Designing an antibody Fv against ribosomal protein bL27

How does an antibody hold a surface where charged side chains lie beside exposed hydrophobic ones? It has to cover the greasy groups while giving any charge it buries a substitute for water. This site on bL27, a protein of the bacterial large ribosomal subunit, poses that problem.

Target sequence: MAHKKAGGSGHNGRDSNPKYRGVKVADGQEVLPGGVIIRQCGTHFHPGEGTDIGRDYTIFAITQGVVKFQRVGKTGKRVVVLPKAN

Starting Fv: VH: EVQLVQSGAEVKKPGESLKISCKGSGYDFISFEIGWVRQMPGKGLEWMGDILPLTGITTYSEKFKVQVTISADKSISTAYLQWSSLKASDTAMYYCARFEKVRPGSAINYMEYWGQGTLVTVSS VL: DIVMTQTPLSLSVTPGQPASISCRSSQSLVDSDGDTGLHWYLQKPGQSPQLLIYKASDRASGVPDRFSGSGSGTDFTLKISRVEAEDVGVYYCSQTVDVPITFGQGTKVEIK

Folding the sequences together gives this model.
């Protein structure tokens, strides 16, 4: 399906809430320490190895490596930064 | 032996600019948030905002957001609090503090280490 | 903003007697991961604030065991089992669950 029926109106504008922009670095991409991976409101994604979370719930890299998104349990999600393979 | 050493007391006139500093030592400076807390004469504590030097991300109290700028220089392990135009109502003691997480990976933190304070006096 | 209300605002204690300070928040201080963002600080006369208790009940390094914190949700208590002369100053509770970080008004503890 090329697109959904756009009936609604406008209702749910994505741009009206910039703090909730979601994932900034895709799975499999490299990051450097300090690179922002996810902006979120609340802890929808949790930090794992190679990442940390700020008070505004932004998840960022603390090591250099490759971003991986993981499921944890039934509904949990985690992001890690893994070393690059040699 | 974490230490936060702040710049010395300042006496200023309204309309002048000011930048006060907080130098961190004894730890990996870029990995911990540094915040600023105001205490007006005879009053309680007010959080102004903080910065994580690793990312450059700042968070401000709305009360202070347009009045001050928080920054850090990673190369000299120093955080700053800065006014472009001081007012007499800015007369206060200013503390920097380093945050610590309640546990690894938590968004919840607390101010474990504090600087000695910088007294700013703005005379009318 | 989460409002932090301390009671009493002033406390005069005979040396060796217990003291208790209440801190109440306008909303829960437990985050979605179950972490509690309530902390206690002491500011002794002429000094910077210092951490006493973090996470409602955990004593900071070097804090004597006569200090204890308890409570959950919106109601928290700091207890000093035997007040000593060095305990005088202003006690603040603070929350770090939500922006802005907020402090209680402070409780001044004196020896009578």
């Amino acid at each position: 399906m090329a697109h959904k029926k756009a009936g609604g109106s406008g209702h749910n504008g994505r741009d009206s809430n910039p703090k909730y922009r979601g994932v900034k670095v895709a799975d499999g991409q490299e990051v450097l320490p300090g690179g922002v991976i996810i902006r979120q409101c609340g802890t929808h994604f949790h930090p794992g190895e190679g990442t940390d979370i700020g008070r505004d719930y932004t998840i960022f890299a603390i090591t250099q490596g490759v971003v991986k998104f993981q499921r944890v349990g039934k509904t949990g999600k985690r992001v890690v930064v893994l070393p690059k393979a040699n | 032996e974490v230490q936060l050493v702040q710049s010395g007391a300042e006496v200023k006139k309204p309309g002048e600019s000011l930048k006060i500093s907080c130098k961190g030592s004894g730890y990996d400076f870029i990995s911990f948030e540094i915040g600023w807390v105001r205490q007006m004469p005879g009053k309680g504590l007010e959080w102004m905002g903080d910065i994580l030097p690793l990312t450059g991300i700042t968070t401000y109290s709305e009360k202070f957001k347009v009045q001050v700028t928080i920054s850090a220089d990673k190369s000299i392990s120093t955080a700053y609090l800065q006014w472009s135009s001081l007012k007499a109502s800015d007369t206060a003691m200013y503390y920097c503090a380093r945050f610590e997480k309640v546990r690894p990976g938590s968004a919840i933190n607390y101010m474990e280490y504090w600087g000695q304070g910088t007294l700013v006096t703005v005379s009318s | 903003d989460i409002v932090m209300t301390q009671t009493p605002l002033s406390l005069s204690v005979t040396p060796g007697q217990p003291a208790s300070i209440s801190c109440r928040s306008s909303q829960s201080l437990v985050d979605s991961d179950g972490d509690t963002g309530l902390h206690w600080y002491l500011q002794k006369p002429g000094q910077s604030p210092q951490l006493l208790i973090y996470k409602a009940s955990d004593r900071a390094s070097g804090v004597p065991d006569r200090f204890s914190g308890s409570g959950s949700g919106t109601d928290f208590t700091l207890k000093i089992s035997r007040v000593e002369a060095e305990d005088v100053g202003v006690y603040y509770c603070s929350q770090t669950v939500d922006v802005p970080i907020t402090f209680g008004q402070g409780t001044k503890v004196e020896i009578k």

HC and LC mark the binder's heavy and light chains, unprefixed residues belong to the target, and numbering is sequential along each chain. All structures are predicted, and every effect comes from comparing computed interfaces rather than from measurement.

At the start, target R55 forms salt bridges with HC E33 and HC D50, hydrogen-bonds to HC N109, and lies against HC F99 and LC I101. CDR-H2 covers a patch around G34 and F60, while HC K101 pairs with D52.

1. The HC T55Y + HC N109D variant is predicted to bind more weakly than the starting design, which remains the current lead. HC T55 rests on G34 and F60, and HC N109 hydrogen-bonds to R55, but the variant cannot be placed reliably. Either the bulky ring or the new charge could be responsible.

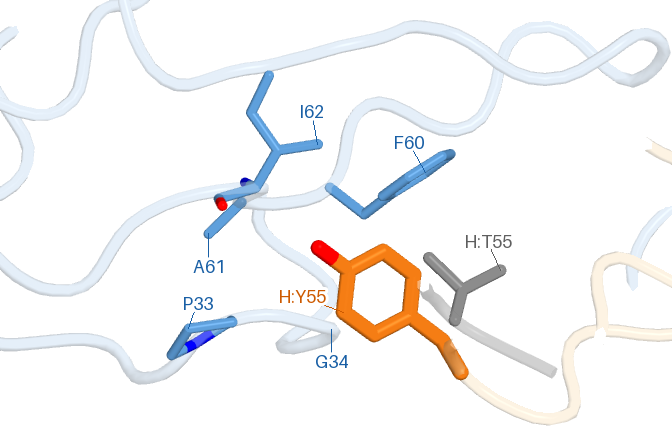
HC T55Y near target G34 and F60, with the old side chain gray, the new one orange and target residues blue. These views use one predicted model apiece and draw its polar contacts as dashes; only those that persist from model to model count as bonds in the text.

2. Taken together, HC L54I + HC N109H appear to favor binding in the model, and both are carried forward. In CDR-H2, isoleucine keeps the contacts with P33 and G34 but loses I62. In CDR-H3, histidine trades the hydrogen bond to R55 for packing. HC E33 gains packing on R55 and a bond to its backbone, while HC K101 stops packing against D52. Neither swap can be credited alone.

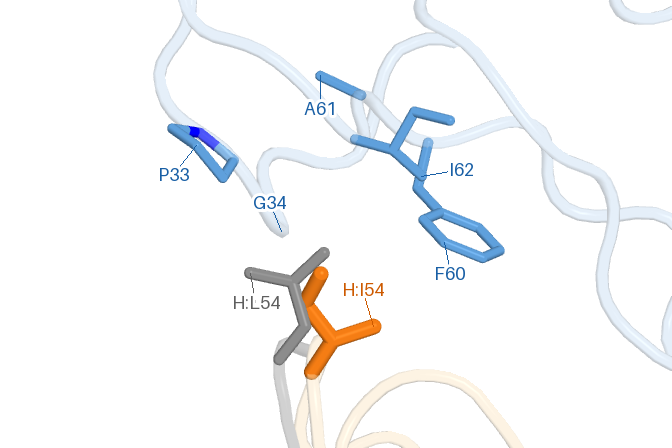
HC L54I beside target P33, G34, F60 and I62.

3. With HC I57T + HC F99Y, predicted affinity falls sharply. In the current lead, HC I57 touches T58 and HC F99 touches R55, whereas the variant has no dependable pose. Both swaps put a hydroxyl on a nonpolar contact, which may be costly to bury, but their effects cannot be separated.

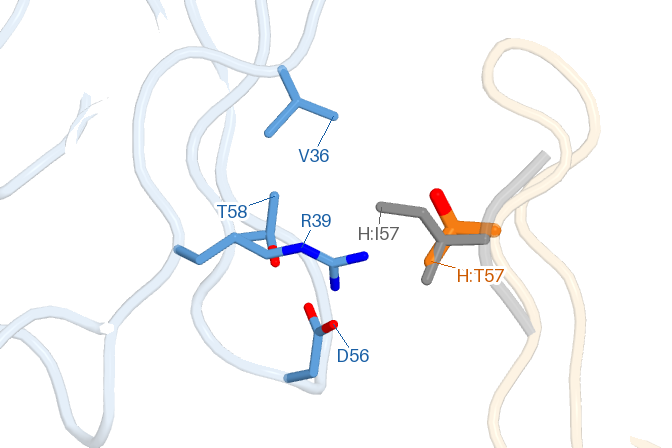
HC I57T near target D56 and T58, with the variant overlaid on the earlier pose.

4. In the presence of LC D33E, modelled binding appears unaffected. The longer acid in CDR-L1 keeps the hydrogen bond to H46 and adds packing against T43 and H46. The extra contact brings no evident gain, so aspartate stays.

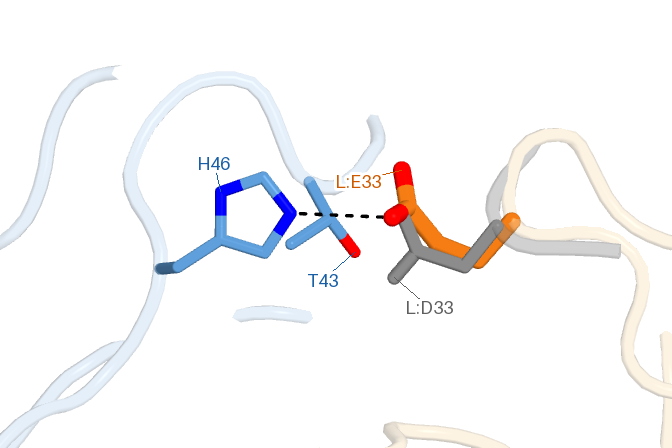
LC D33E beside target T43 and H46.

5. The HC H109R variant is predicted to bind far more weakly than the current lead. Histidine lies against R55, and with arginine no trustworthy pose emerges. A long, positive side chain probably repels or crowds the target's arginine.

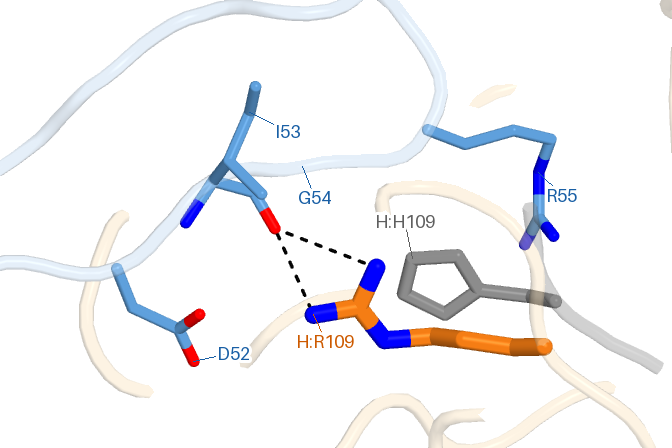
HC H109R near target D52 through R55.

6. On its own, HC F99Q appears to disfavor binding strongly in the model. The swap removes a CDR-H3 ring that packs against R55, and the complex becomes uncertain. A flexible amide is probably a poor substitute for that flat, nonpolar surface.

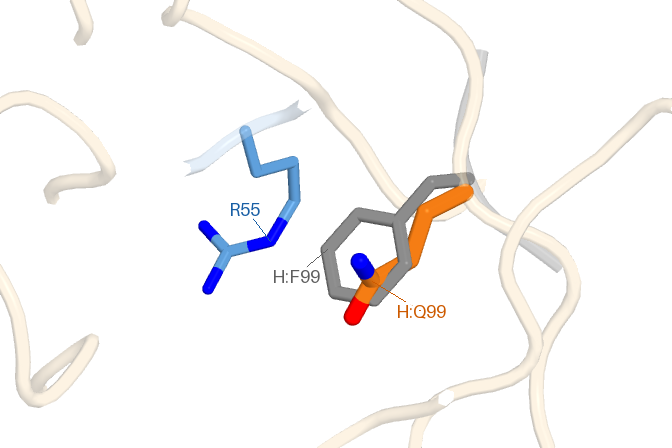
HC F99Q beside target R55, with the variant overlaid on the earlier pose.

7. With HC H109Q, predicted affinity rises, and this variant becomes the current lead. Glutamine packs against R55 as histidine does, and HC K101 gains contact with I53. A neutral, more flexible side chain may let CDR-H3 settle closer to the target.

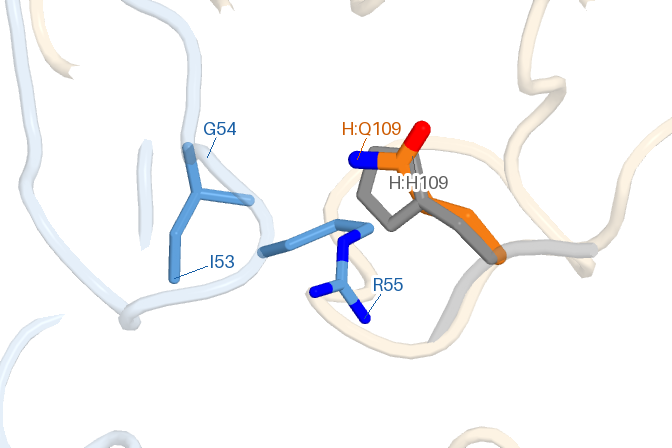
HC H109Q near target I53, G54 and R55.

8. In the presence of HC S31T, computed binding appears unchanged. This CDR-H1 serine has no consistent target contact, and threonine only grazes I62. The position seems peripheral, and serine is kept.

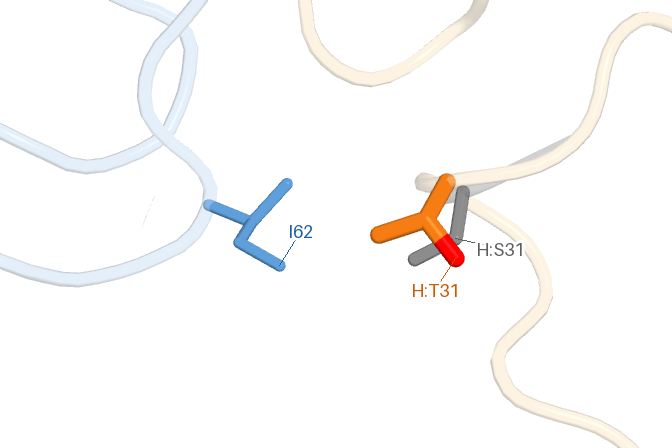
HC S31T near target I62.

9. The HC Q109N variant is expected to bind far more weakly than the current lead. Glutamine rests against R55, but the shorter amide leaves the pose unresolved, suggesting that reach matters. Yet asparagine does bond to R55 in the starting design, which differs from this variant only at HC position 54, so context probably matters too.

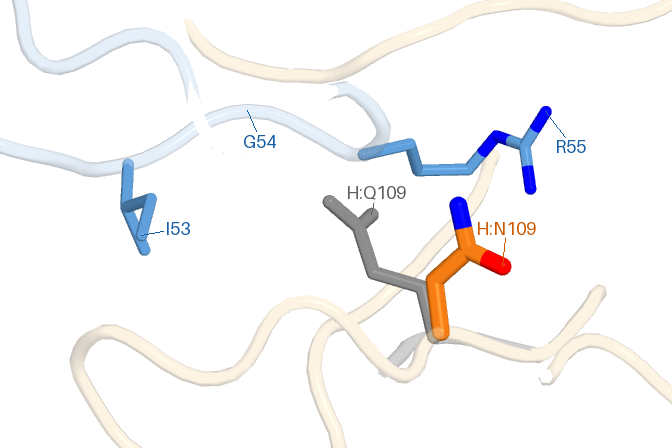
HC Q109N near target I53 through R55, with the variant overlaid on the earlier pose.

10. Taken alone, HC A107L is predicted to disfavor binding strongly. Leucine touches I53 and Y57 just as alanine does, but the binder shifts. New contacts form with D52 and between HC T59 and R55. Meanwhile, HC K101 loses its packing on I53, HC Q109 its packing on R55, and LC D33 its bond to H46. Extra bulk in CDR-H3 seems to push the interface out of register.

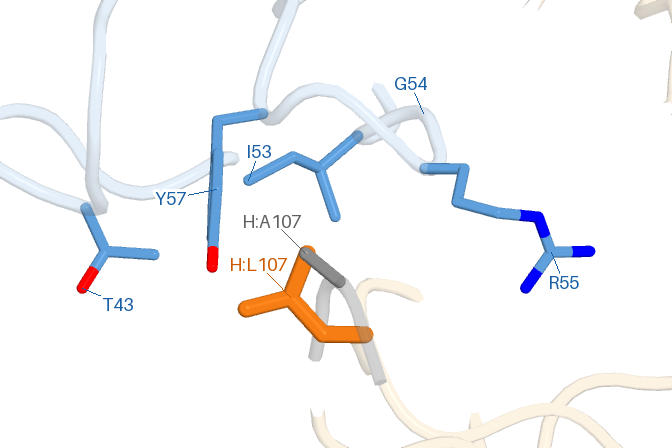
HC A107L near target I53, R55 and Y57.

11. With HC Q109D, modelled affinity falls. Aspartate replaces packing on R55 with a salt bridge, but the pose moves. HC T59 and LC V99 come against R55, while HC K101 and HC A107 lose their packing on I53. Since HC E33 and HC D50 already attend R55, another acid may add too little to repay that loss.

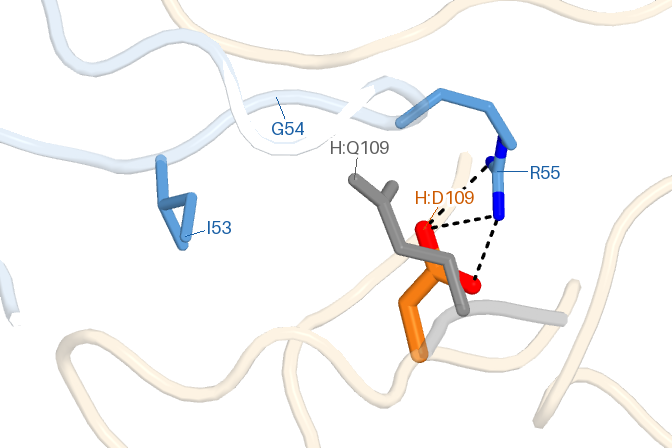
HC Q109D near target I53, G54 and R55.

12. In the presence of LC P100Q, predicted binding is enhanced, and the swap joins the current lead. Neither residue makes a lasting target contact, but the backbone of neighboring LC V99 gains a hydrogen bond to R55. Removing proline's constraint plausibly lets CDR-L3 turn its backbone toward the arginine.

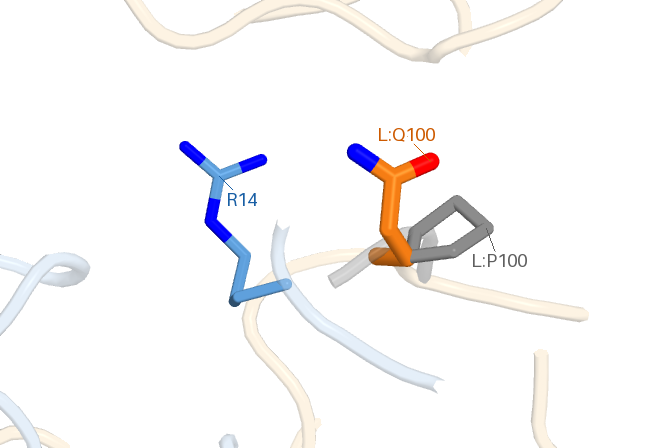
LC P100Q with target R14, the earlier binder overlaid on the new pose.

13. The HC T59W variant is computed to bind far more weakly than the current lead. This CDR-H2 threonine only brushes R55 and D56, whereas tryptophan packs against D56 and hydrogen-bonds to it. HC K101 loses its packing on I53, but the contacts do not fully explain so large a drop.

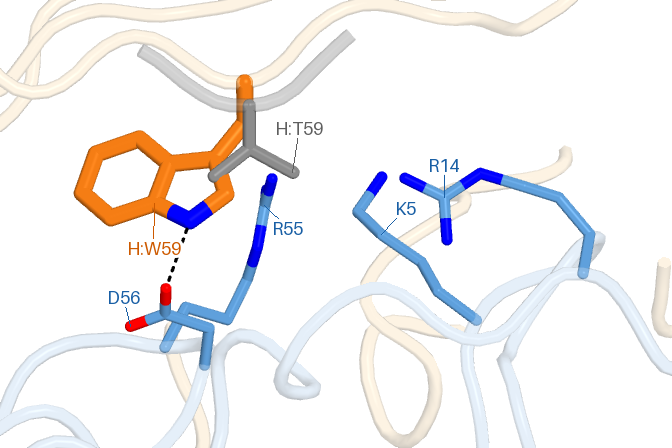
HC T59W near target R55 and D56.

14. By itself, LC D98S appears binding-neutral in the model. Both side chains merely skim R55, so this CDR-L3 charge seems dispensable. The current lead keeps aspartate.

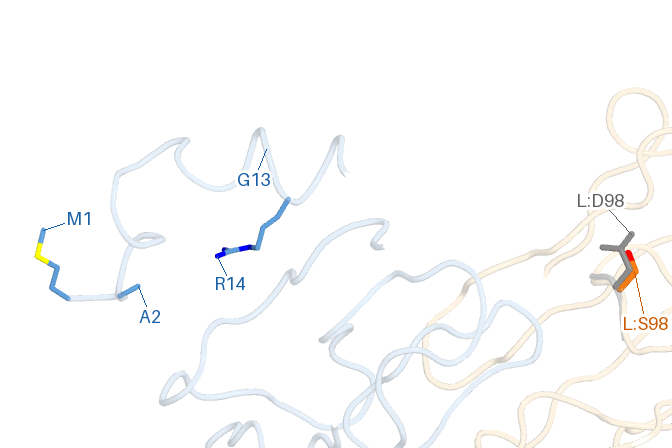
LC D98S with target M1, A2, G13 and R14.

15. With HC E33R, expected affinity falls steeply. The CDR-H1 glutamate packs against R55 and bonds to its backbone. With arginine, the binder docks differently, leaving the new charge near another positive residue, R78. Repulsion from R55, loss of the glutamate's contacts, or both could drive the move.

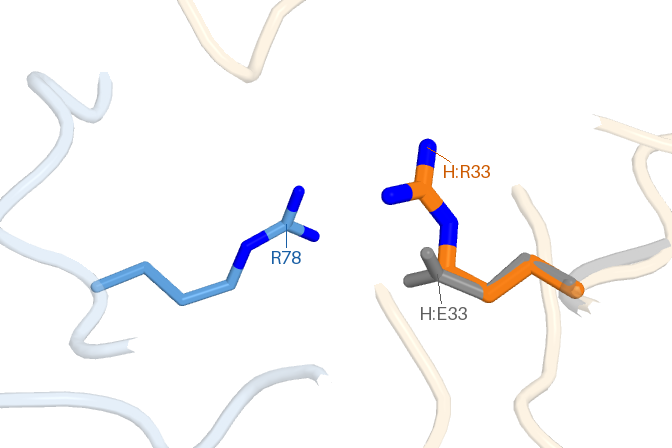
HC E33R with target R78, the earlier binder overlaid on the new pose.

16. In the presence of LC I101F, modelled binding holds steady. Either side chain packs against R55, and HC D50 gains packing there too. This CDR-L3 position seems to accept branched or aromatic bulk, and isoleucine stays.

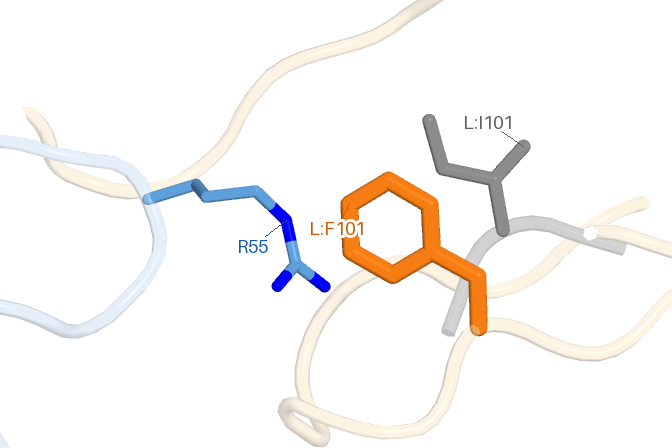
LC I101F beside target R55.

17. The HC E33M + LC I101R variant is predicted to bind far more weakly than the current lead. Both original residues contact R55. In the variant's different pose, HC M33 lies against E49 and P83, and LC R101 sits near the like-charged R78. Removing an acid while adding a base probably spoils the pocket for R55, though neither swap is isolated here.

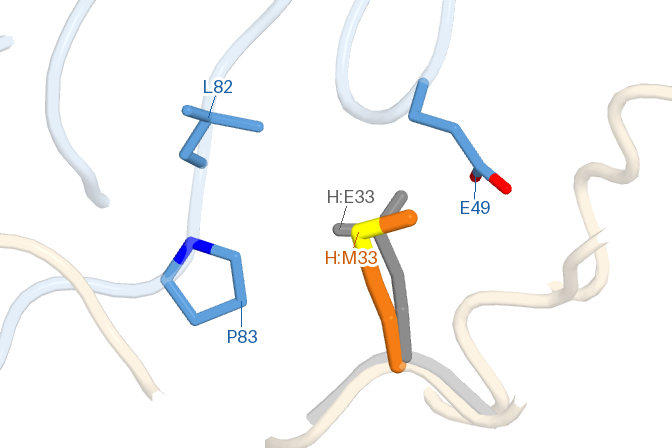
HC E33M with target E49, L82 and P83, the earlier binder overlaid on the new pose.

The best design overall carries HC L54I + HC N109Q + LC P100Q. Its interface is modelled with confidence, and it is predicted to bind far better than the start.

Final Fv: VH: EVQLVQSGAEVKKPGESLKISCKGSGYDFISFEIGWVRQMPGKGLEWMGDILPITGITTYSEKFKVQVTISADKSISTAYLQWSSLKASDTAMYYCARFEKVRPGSAIQYMEYWGQGTLVTVSS VL: DIVMTQTPLSLSVTPGQPASISCRSSQSLVDSDGDTGLHWYLQKPGQSPQLLIYKASDRASGVPDRFSGSGSGTDFTLKISRVEAEDVGVYYCSQTVDVQITFGQGTKVEIK

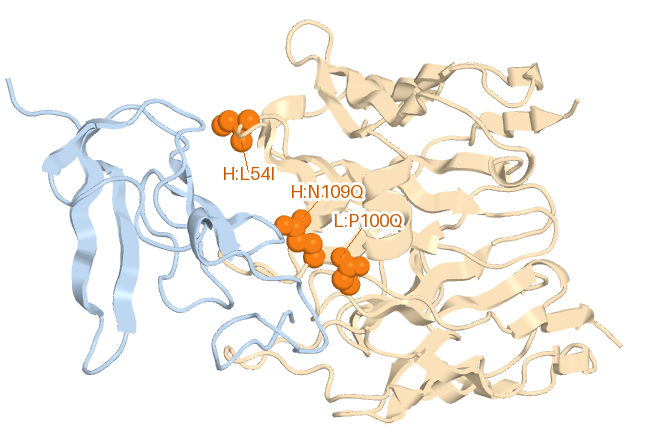
The final complex, with the target pale blue, the binder pale orange and side chains that differ from the start as orange spheres.

The predictions favor a binder built around target R55. They call for acids at HC 33 and HC 50, phenylalanine at HC 99, a hydrophobic side chain at LC 101, and a neutral residue with enough reach at HC 109, where glutamine does best among those tried. Glutamine in place of proline at LC 100 appears to help the adjacent backbone join this pocket.

Around it, the favored design covers G34, T58 and F60 with modestly sized, mostly nonpolar CDR-H2 side chains, pairs HC K101 with D52, keeps a small HC A107 against I53 and Y57, and offers H46 an acid at LC 33. The predictions argue against positive charge around R55, a short side chain at HC 109, and bulk at HC 59 or HC 107, even when a swap adds an attractive new contact.